# Mutating a nanobody against a putative quinol monooxygenase

The target is a putative quinol monooxygenase from Solirubrobacterales, possibly a single domain of it.

Target sequence: MTPSAQVVVTAIVNVKPEARDEALAALTTGIEGTHGEEGCIAYALHEDTNQPARFVIVEKWATQAALEAHGQADHLKAMFAVVGPLLTEPPTIVFTQPLPVGDEDKSTI

Starting nanobody (the binder), numbered sequentially along its chain: QVQLVESGGGLVQAGGSLTLSCVASGRNRYFLQYGWFRQAPGKEREFVAAIDFVYDRTNYADSVKGRFTISRDDAKNTVYLQMNSLKPEETAVYYCAAALGFSGSSSESDYDYWGQGTQVTVSS

A model of the two together, with the target as the first chain:
């Protein structure tokens, strides 16, 4: 079976509130590296408006292989080495496939 | 200063079972991938099993498939290797490994942290 090659990922990263700025700096550096990866279509950092230091990353990768290469990237490992001790809980990472319903222009990201 | 500490090794008769544990501690205790490797006397270290929290997937060496089970308990930062129907040739030092990345890999080079190992001896 050959589903859509593109993979959309949502990651939730809960950081100790007192470490927000340290985490944001490390995330920023890691994301700059990630934007240079072949196959990275989107990698977008968000913060929960009601919970400081609850970060949400929405990602889009051209292929499963590109996502797997990202999983072993030095800048990802370096970012996690800094952010990992700052977490309040394990990250939530959800891999998704599109379920395009409704308006085609509004049903994909 | 990350530490991985294995336990549960020991002497067991062929056909018996052991459960190995690996506890991650130190500054970075949330890893997305763990693996178990083993090294028999005079042999190179070889892959046994891996668990990847990101893909929720397990991978096993062919020689242990169906007899060994890797699992994790996130609340305890602990990874387990349940070893059933043990054979004398599985006598080895068993190592826990953890990765800052993810891939479900059987390659040693993909793991960033290693334990000191625990001895498993299977007598005939």
């Amino acid at each position: 079976m050959t589903p859509s090659a593109q993979v959309v990922v949502t990651a939730i990263v809960n950081v100790k509130p007192e470490a927000r700025d340290e985490a944001l700096a490390a995330l920023t550096t890691g994301i700059e590296g990630t934007h240079g990866e072949e196959g990275c279509i989107a990698y977008a950092l968000h913060e929960d408006t009601n919970q400081p230091a609850r970060f949400v990353i929405v990602e889009k990768w051209a292929t499963q292989a590109a996502l797997e290469a990202h999983g072993q990237a030095d800048h990802l490992k370096a970012m996690f080495a800094v952010v990992g001790p700052l977490l309040t809980e394990p990250p939530t990472i959800v891999f998704t496939q599109p379920l395009p319903v409704g308006d085609e222009d509004k049903s994909t990201i | 200063q990350v530490q991985l500490v294995e336990s549960g090794g020991g002497l067991v008769q062929a056909g018996g079972s052991l459960t190995l544990s690996c506890v991650a501690s130190g500054r970075n205790r949330y890893f997305l991938q763990y693996g178990w490797f083993r090294q028999a006397p005079g042999k190179e270290r070889e892959f046994v099993a891996a668990i990847d929290f990101v893909y929720d997937r397990t991978n096993y060496a062919d020689s242990v498939k169906g007899r060994f089970t890797i699992s994790r308990d996130d609340a305890k930062n602990t990874v387990y290797l349940q070893m059933n129907s043990l054979k004398p040739e599985e006598t080895a030092v068993y190592y826990c490994a953890a990765a800052l990345g993810f891939s479900g890999s059987s390659s040693e080079s993909d793991y960033d942290y290693w334990g000191q190992g625990t001895q498993v001896t299977v007598s005939s």

All structures and outcomes here are computed predictions, and none has been confirmed by experiment.

## Trial 1: G101L

Given G101L, the variant is expected to fall far short of the starting design in binding the target. Gly101, in the binder's CDR3 loop, only grazes the target's Gly71, Gln72 and Lys77. With leucine there, no reliable binding arrangement emerges. Glycine has no side chain and allows unusual backbone angles, so leucine may either crowd the target or distort the loop.

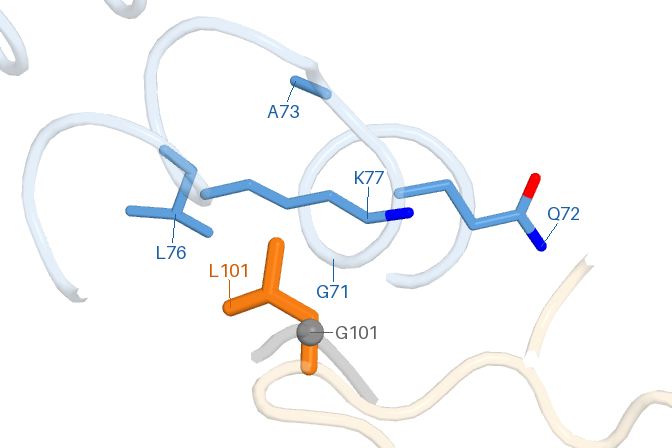
G101L near the target's Gly71, Gln72 and Lys77, with the old side chain in gray, the new one in orange and target residues in blue. These views use one predicted model apiece and draw its polar contacts as dashes; the description keeps to bonds found in a majority of the models.

## Trial 2: S103R

Predicted binding deteriorates sharply after S103R. The binder's Ser103, also in CDR3, rests against the target's Gln72 and hydrogen-bonds to it. The arginine variant has no dependable pose. Its long, positive side chain may be hard to fit where a small hydroxyl sat, particularly with the target's Lys77 in the neighborhood.

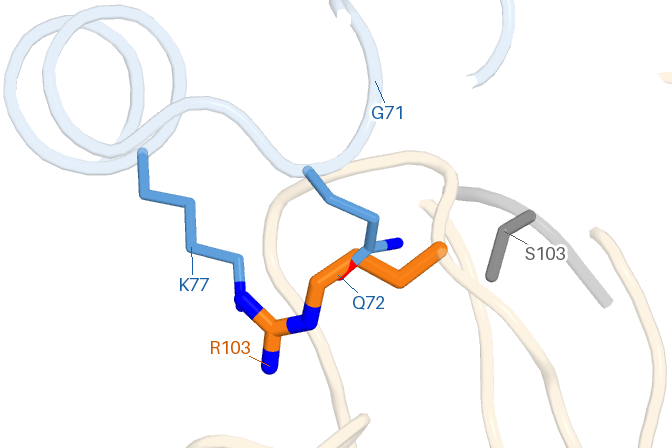
S103R laid onto the earlier design's pose, with the target's Gly71, Gln72 and Lys77.

## Trial 3: L100K

The L100K variant shows much poorer predicted binding. Leu100 in the binder's CDR3 lies against Lys77, Phe80 and Ala81 on a target helix, and with lysine the complex becomes uncertain. Leucine suits a surface made of an aromatic ring, a methyl group and a lysine's hydrocarbon stem. The mutation probably spoils that fit while bringing like charges together.

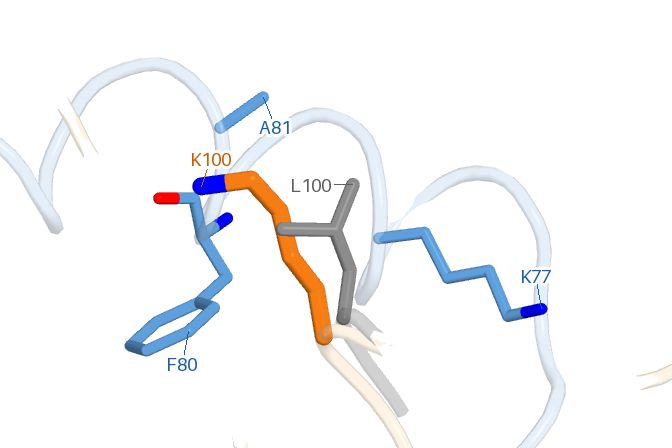
L100K laid onto the earlier design's pose, with the target's Lys77, Phe80 and Ala81.

## Trial 4: G101S

Upon G101S, the complex is predicted to form less readily, though the drop is smaller than with leucine. Glycine's light touch on the target's Gly71, Gln72 and Lys77 again gives way to an uncertain pose. Since even serine is unfavorable, the position seems to need either very little bulk or glycine's backbone freedom.

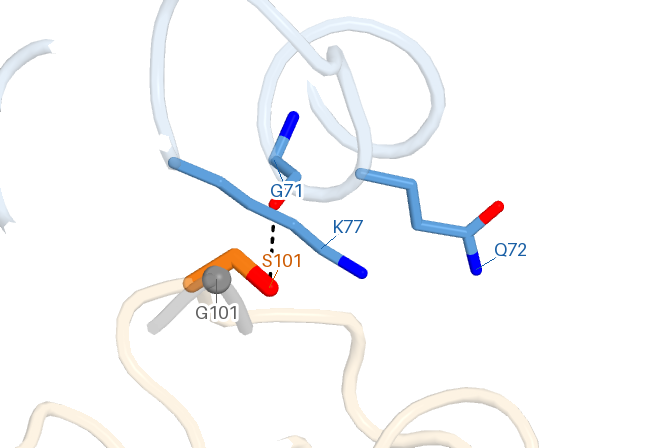
G101S beside the target's Gly71, Gln72 and Lys77.

## Trial 5: Y55F

Modeling suggests that, upon Y55F, the binder retains its affinity for the target. Tyr55, in the binder's CDR2, leans on the target's Phe95 and hydrogen-bonds to Gln64. Phenylalanine keeps the ring contact but loses the bond, while the binder's Leu32 gains contact with the target's Ile93. The hydroxyl therefore looks dispensable here. With no clear gain, the starting design remains the best design so far.

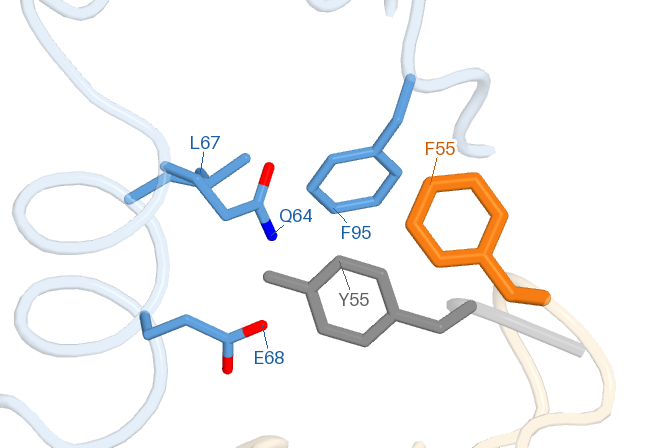
Y55F with the target's Gln64, Leu67, Glu68 and Phe95.

## Trial 6: F102Y

The F102Y variant's predicted affinity is higher than that of the starting design. Both rings at this CDR3 position nestle against the target's Gly71 and Leu76, and both residues form a backbone-to-backbone hydrogen bond with Gly71. A target glycine leaves space for a flat ring to approach the helix closely.

The improvement itself is not explained by the contacts. Residue 102 loses a backbone hydrogen bond with the target's Gln72, the binder's Ser103 no longer rests on Gln72, and its Asn28 loses a bond to the backbone of the target's Phe80. F102Y is carried forward.

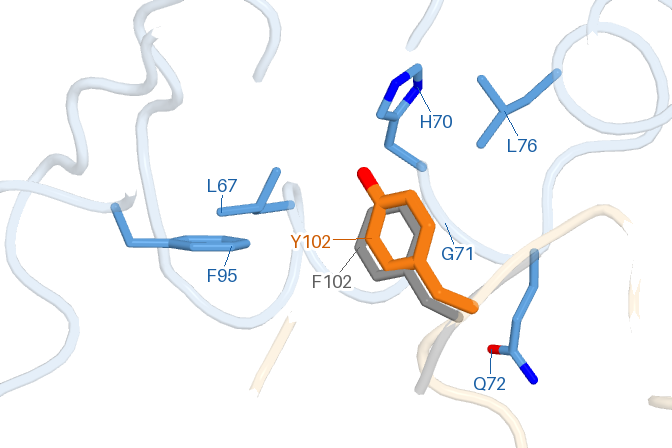
F102Y among the target's Leu67, His70, Gly71, Gln72, Leu76 and Phe95.

## Trial 7: S103V

Given S103V, the variant is expected to bind less well than the best design so far. The binder's Ser103 now sits against the target's Glu68. Valine keeps that contact, touches Gly71 and adds a backbone hydrogen bond with Gln72, while the binder's Tyr30 loses touch with the target's Thr88. Extra local contacts need not help. Together with the arginine result, this suggests that a small polar residue suits these surroundings best.

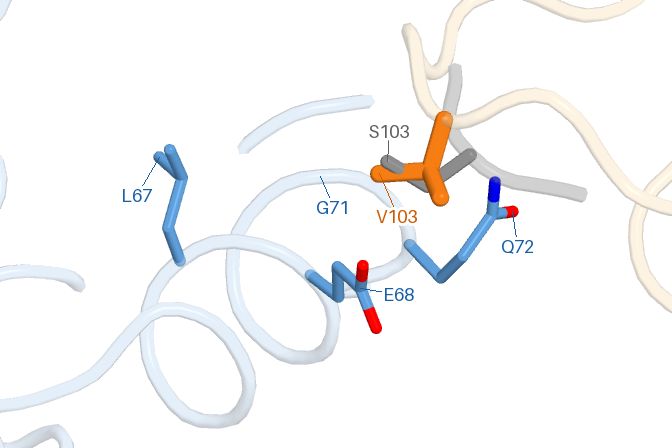
S103V with the target's Leu67, Glu68, Gly71 and Gln72.

## Trial 8: G101K

Binding is predicted to deteriorate greatly after G101K. The binder's glycine just brushes the target's Gly71 and Lys77, and the lysine variant cannot be placed with confidence. Repulsion from Lys77 may contribute, but uncharged leucine and serine are also unfavorable, so crowding or loop strain is the likelier shared cause.

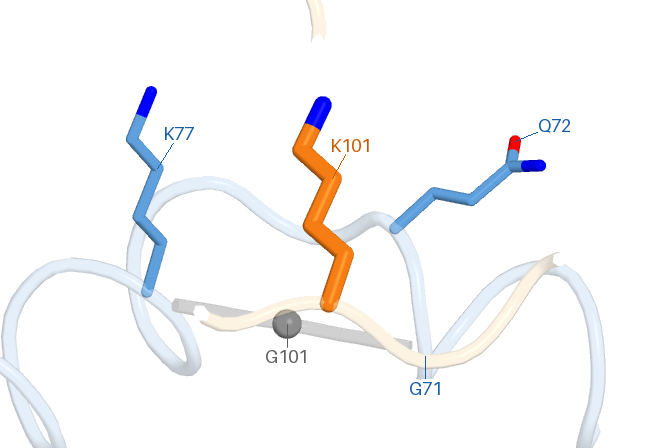
G101K near the target's Gly71, Gln72 and Lys77.

## Trial 9: D112G

The D112G variant shows far weaker predicted binding. Asp112 in the binder's CDR3 forms a salt bridge, a pairing of opposite charges, with the target's Lys77. With glycine, no trustworthy pose remains. The bridge probably anchors the loop, although glycine's added flexibility could also unsettle it.

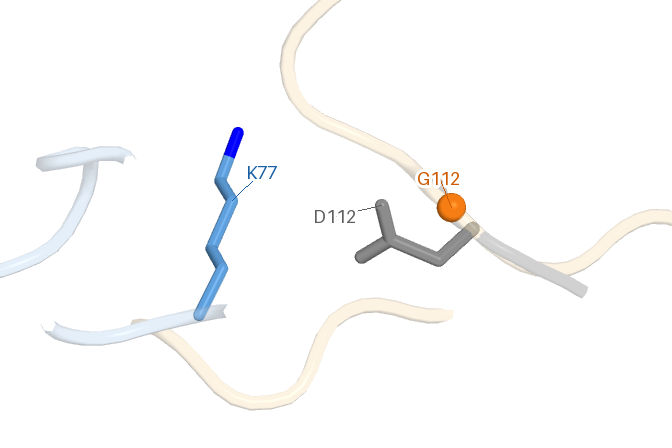
D112G opposite the target's Lys77.

## Trial 10: R57T

Upon R57T, the modeled complex forms less readily. In the best design so far, Arg57 of the binder's CDR2 makes a salt bridge with the target's Glu68. Threonine is short and neutral, and makes no lasting contact with the target. Elsewhere, the binder's Asn28 regains its bond to the Phe80 backbone and its Tyr30 leaves Thr88. The lost charge pair is the simplest explanation.

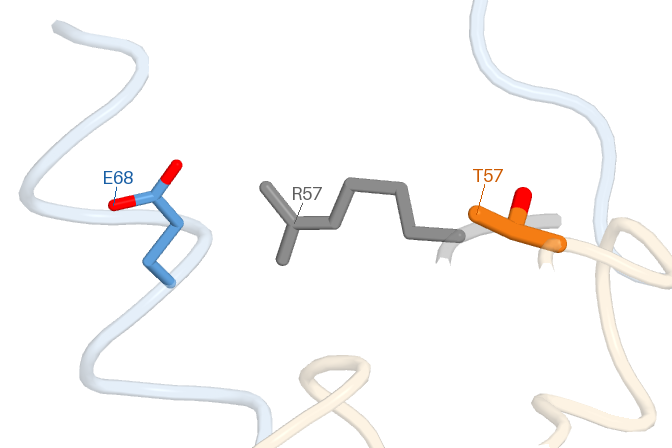
R57T opposite the target's Glu68.

## Trial 11: D110S

Modeling suggests that, upon D110S, the binder gains affinity for the target. Aspartate and serine at this CDR3 position make the same connections: a hydrogen bond to the target's Gln72 and a backbone hydrogen bond with Lys77. Unlike Asp112, this aspartate has no salt bridge to lose, and serine may do its job with less cost in shedding water.

The interface also shifts elsewhere. The binder's Asn28 and Tyr55 gain hydrogen bonds to the backbones of the target's Phe80 and Phe95, respectively, and its Tyr102 reaches Leu67. Its Tyr30 and Leu32 lose contact with the target's Thr88 and Pro91. D110S joins F102Y in the best design so far.

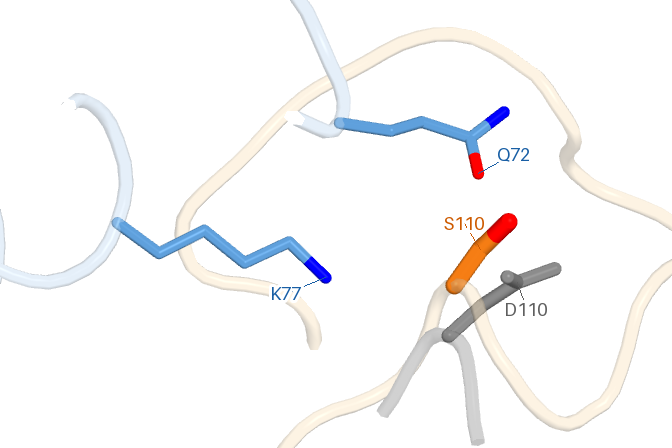
D110S beside the target's Gln72 and Lys77.

## Trial 12: N28I

The N28I variant's predicted affinity is about the same as that of the best design so far. Asn28, in the binder's CDR1, hydrogen-bonds to the backbone of the target's Phe80 and touches Gly84 and Pro85. Isoleucine keeps only the Pro85 contact. That hydrogen bond comes and goes between designs, so it probably contributes little. The mutation is not kept.

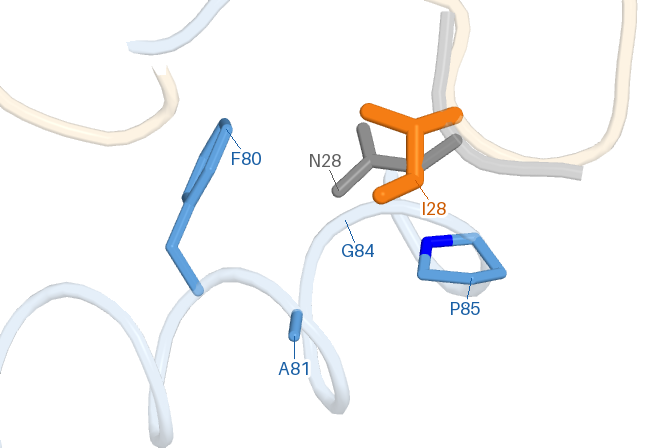
N28I with the target's Phe80, Ala81, Gly84 and Pro85.

## Trial 13: V54I

Given V54I, the variant is expected to surpass the best design so far in binding the target. Val54 in the binder's CDR2 lies on Ile93 and Phe95 of a target strand, and isoleucine meets the same partners. It keeps valine's branched shape and adds a carbon, which plausibly covers this hydrophobic patch more fully. V54I is carried forward with F102Y and D110S.

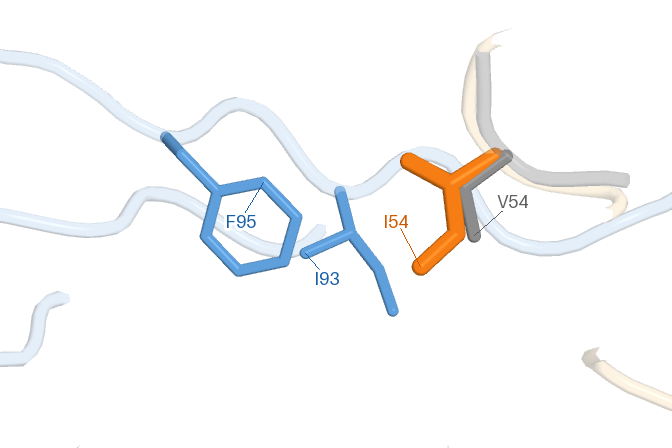
V54I against the target's Ile93 and Phe95.

## Trial 14: Y55R

Predicted binding deteriorates after Y55R. The binder's Tyr55 now both rests on the target's Phe95 and hydrogen-bonds to its backbone. Arginine keeps the contact without the bond, and the binder's Phe53 loses touch with the target's Pro90. Since phenylalanine is tolerated in trial 5, the aromatic ring probably matters more than the hydrogen bond, and a flexible, charged chain replaces it poorly.

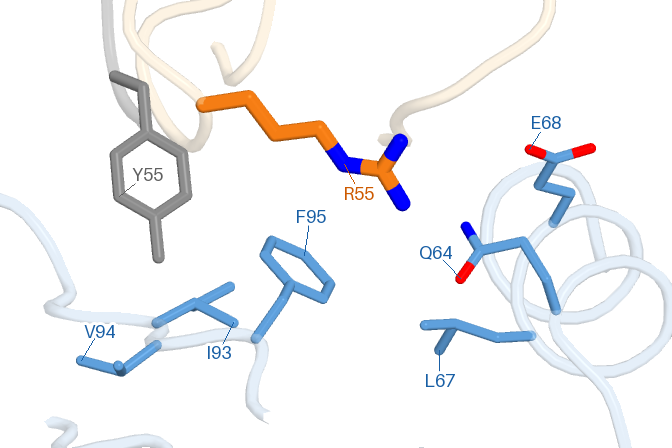
Y55R with the target's Gln64, Leu67, Glu68, Ile93, Val94 and Phe95.

## Trial 15: Y102F

The Y102F variant shows essentially unchanged predicted binding. Phenylalanine preserves tyrosine's contacts with the target's Leu67, Gly71, Leu76 and Phe95, along with the backbone bond to Gly71. It adds contact with His70 and loses the backbone bond with Gln72. Undoing trial 6 thus has no clear cost, so any advantage of the hydroxyl seems to depend on the rest of the design. Tyr102 stays.

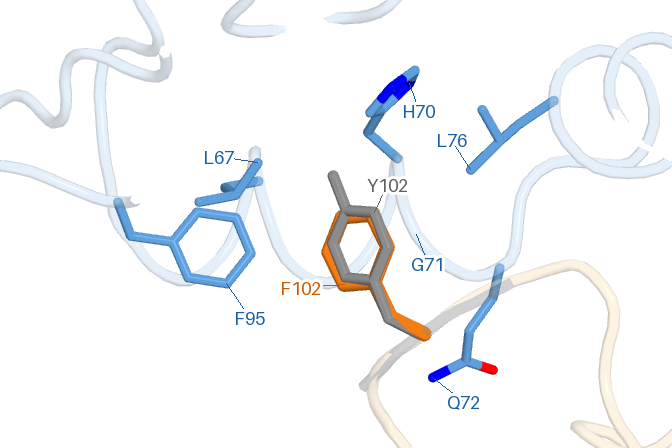
Y102F among the target's Leu67, His70, Gly71, Gln72, Leu76 and Phe95.

## Trial 16: L100I

Upon L100I, the complex is predicted to form far less readily. The binder's leucine fits against the target's Lys77, Phe80 and Ala81, whereas isoleucine yields no reliable pose. The two are equal in size and similarly hydrophobic, but isoleucine branches closer to the backbone. Taken with L100K, this points to a need for leucine's particular shape, and the mutation is dropped.

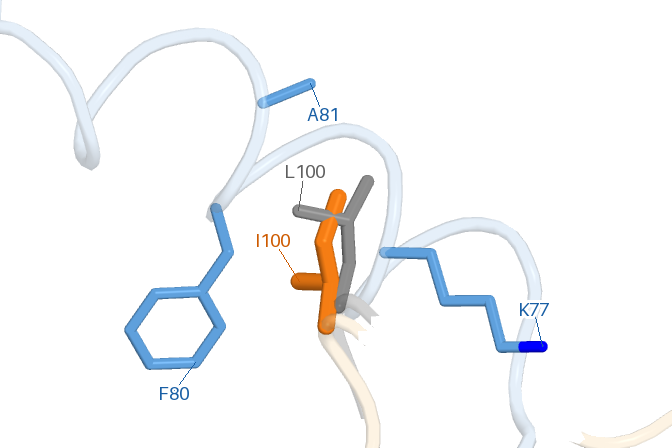
L100I with the target's Lys77, Phe80 and Ala81.

## The resulting design

The best design overall carries V54I, F102Y and D110S. It has a confidently modeled interface and is predicted to bind far better than the starting nanobody.

Final sequence: QVQLVESGGGLVQAGGSLTLSCVASGRNRYFLQYGWFRQAPGKEREFVAAIDFIYDRTNYADSVKGRFTISRDDAKNTVYLQMNSLKPEETAVYYCAAALGYSGSSSESSYDYWGQGTQVTVSS

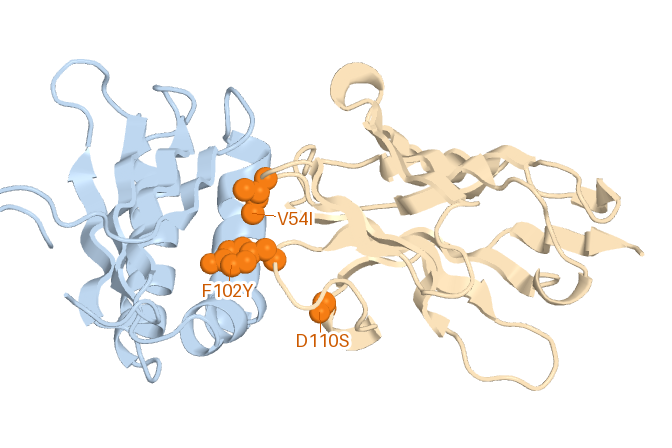
The whole final complex, with the target in pale blue, the binder in pale orange and the side chains that differ from the start as orange spheres.

## What this target wants from a binder

The predictions favor a closely fitted CDR3 along the target's helical surface from Leu67 to Ala81. On the binder, that means leucine at 100, glycine at 101, an aromatic ring at 102 against the target's Gly71 and Leu76, and small polar serines at 103 and 110. They also favor opposite charges facing the target's Lys77 and Glu68, supplied in the trials by the binder's Asp112 and Arg57, although the Arg57 bridge is not among the final model's contacts.

The target's Ile93 and Phe95 appear to prefer hydrophobic cover from CDR2, with isoleucine at 54 and an aromatic residue at 55. CDR1 lies against the target from Phe80 to Pro90. Its only tested position, 28, accepts asparagine or isoleucine.

The predictions argue against adding a side chain at binder position 101, enlarging Ser103, changing the shape of Leu100, placing a positive charge at 55, 100, 101 or 103, and removing the charged side chain of Asp112 or Arg57.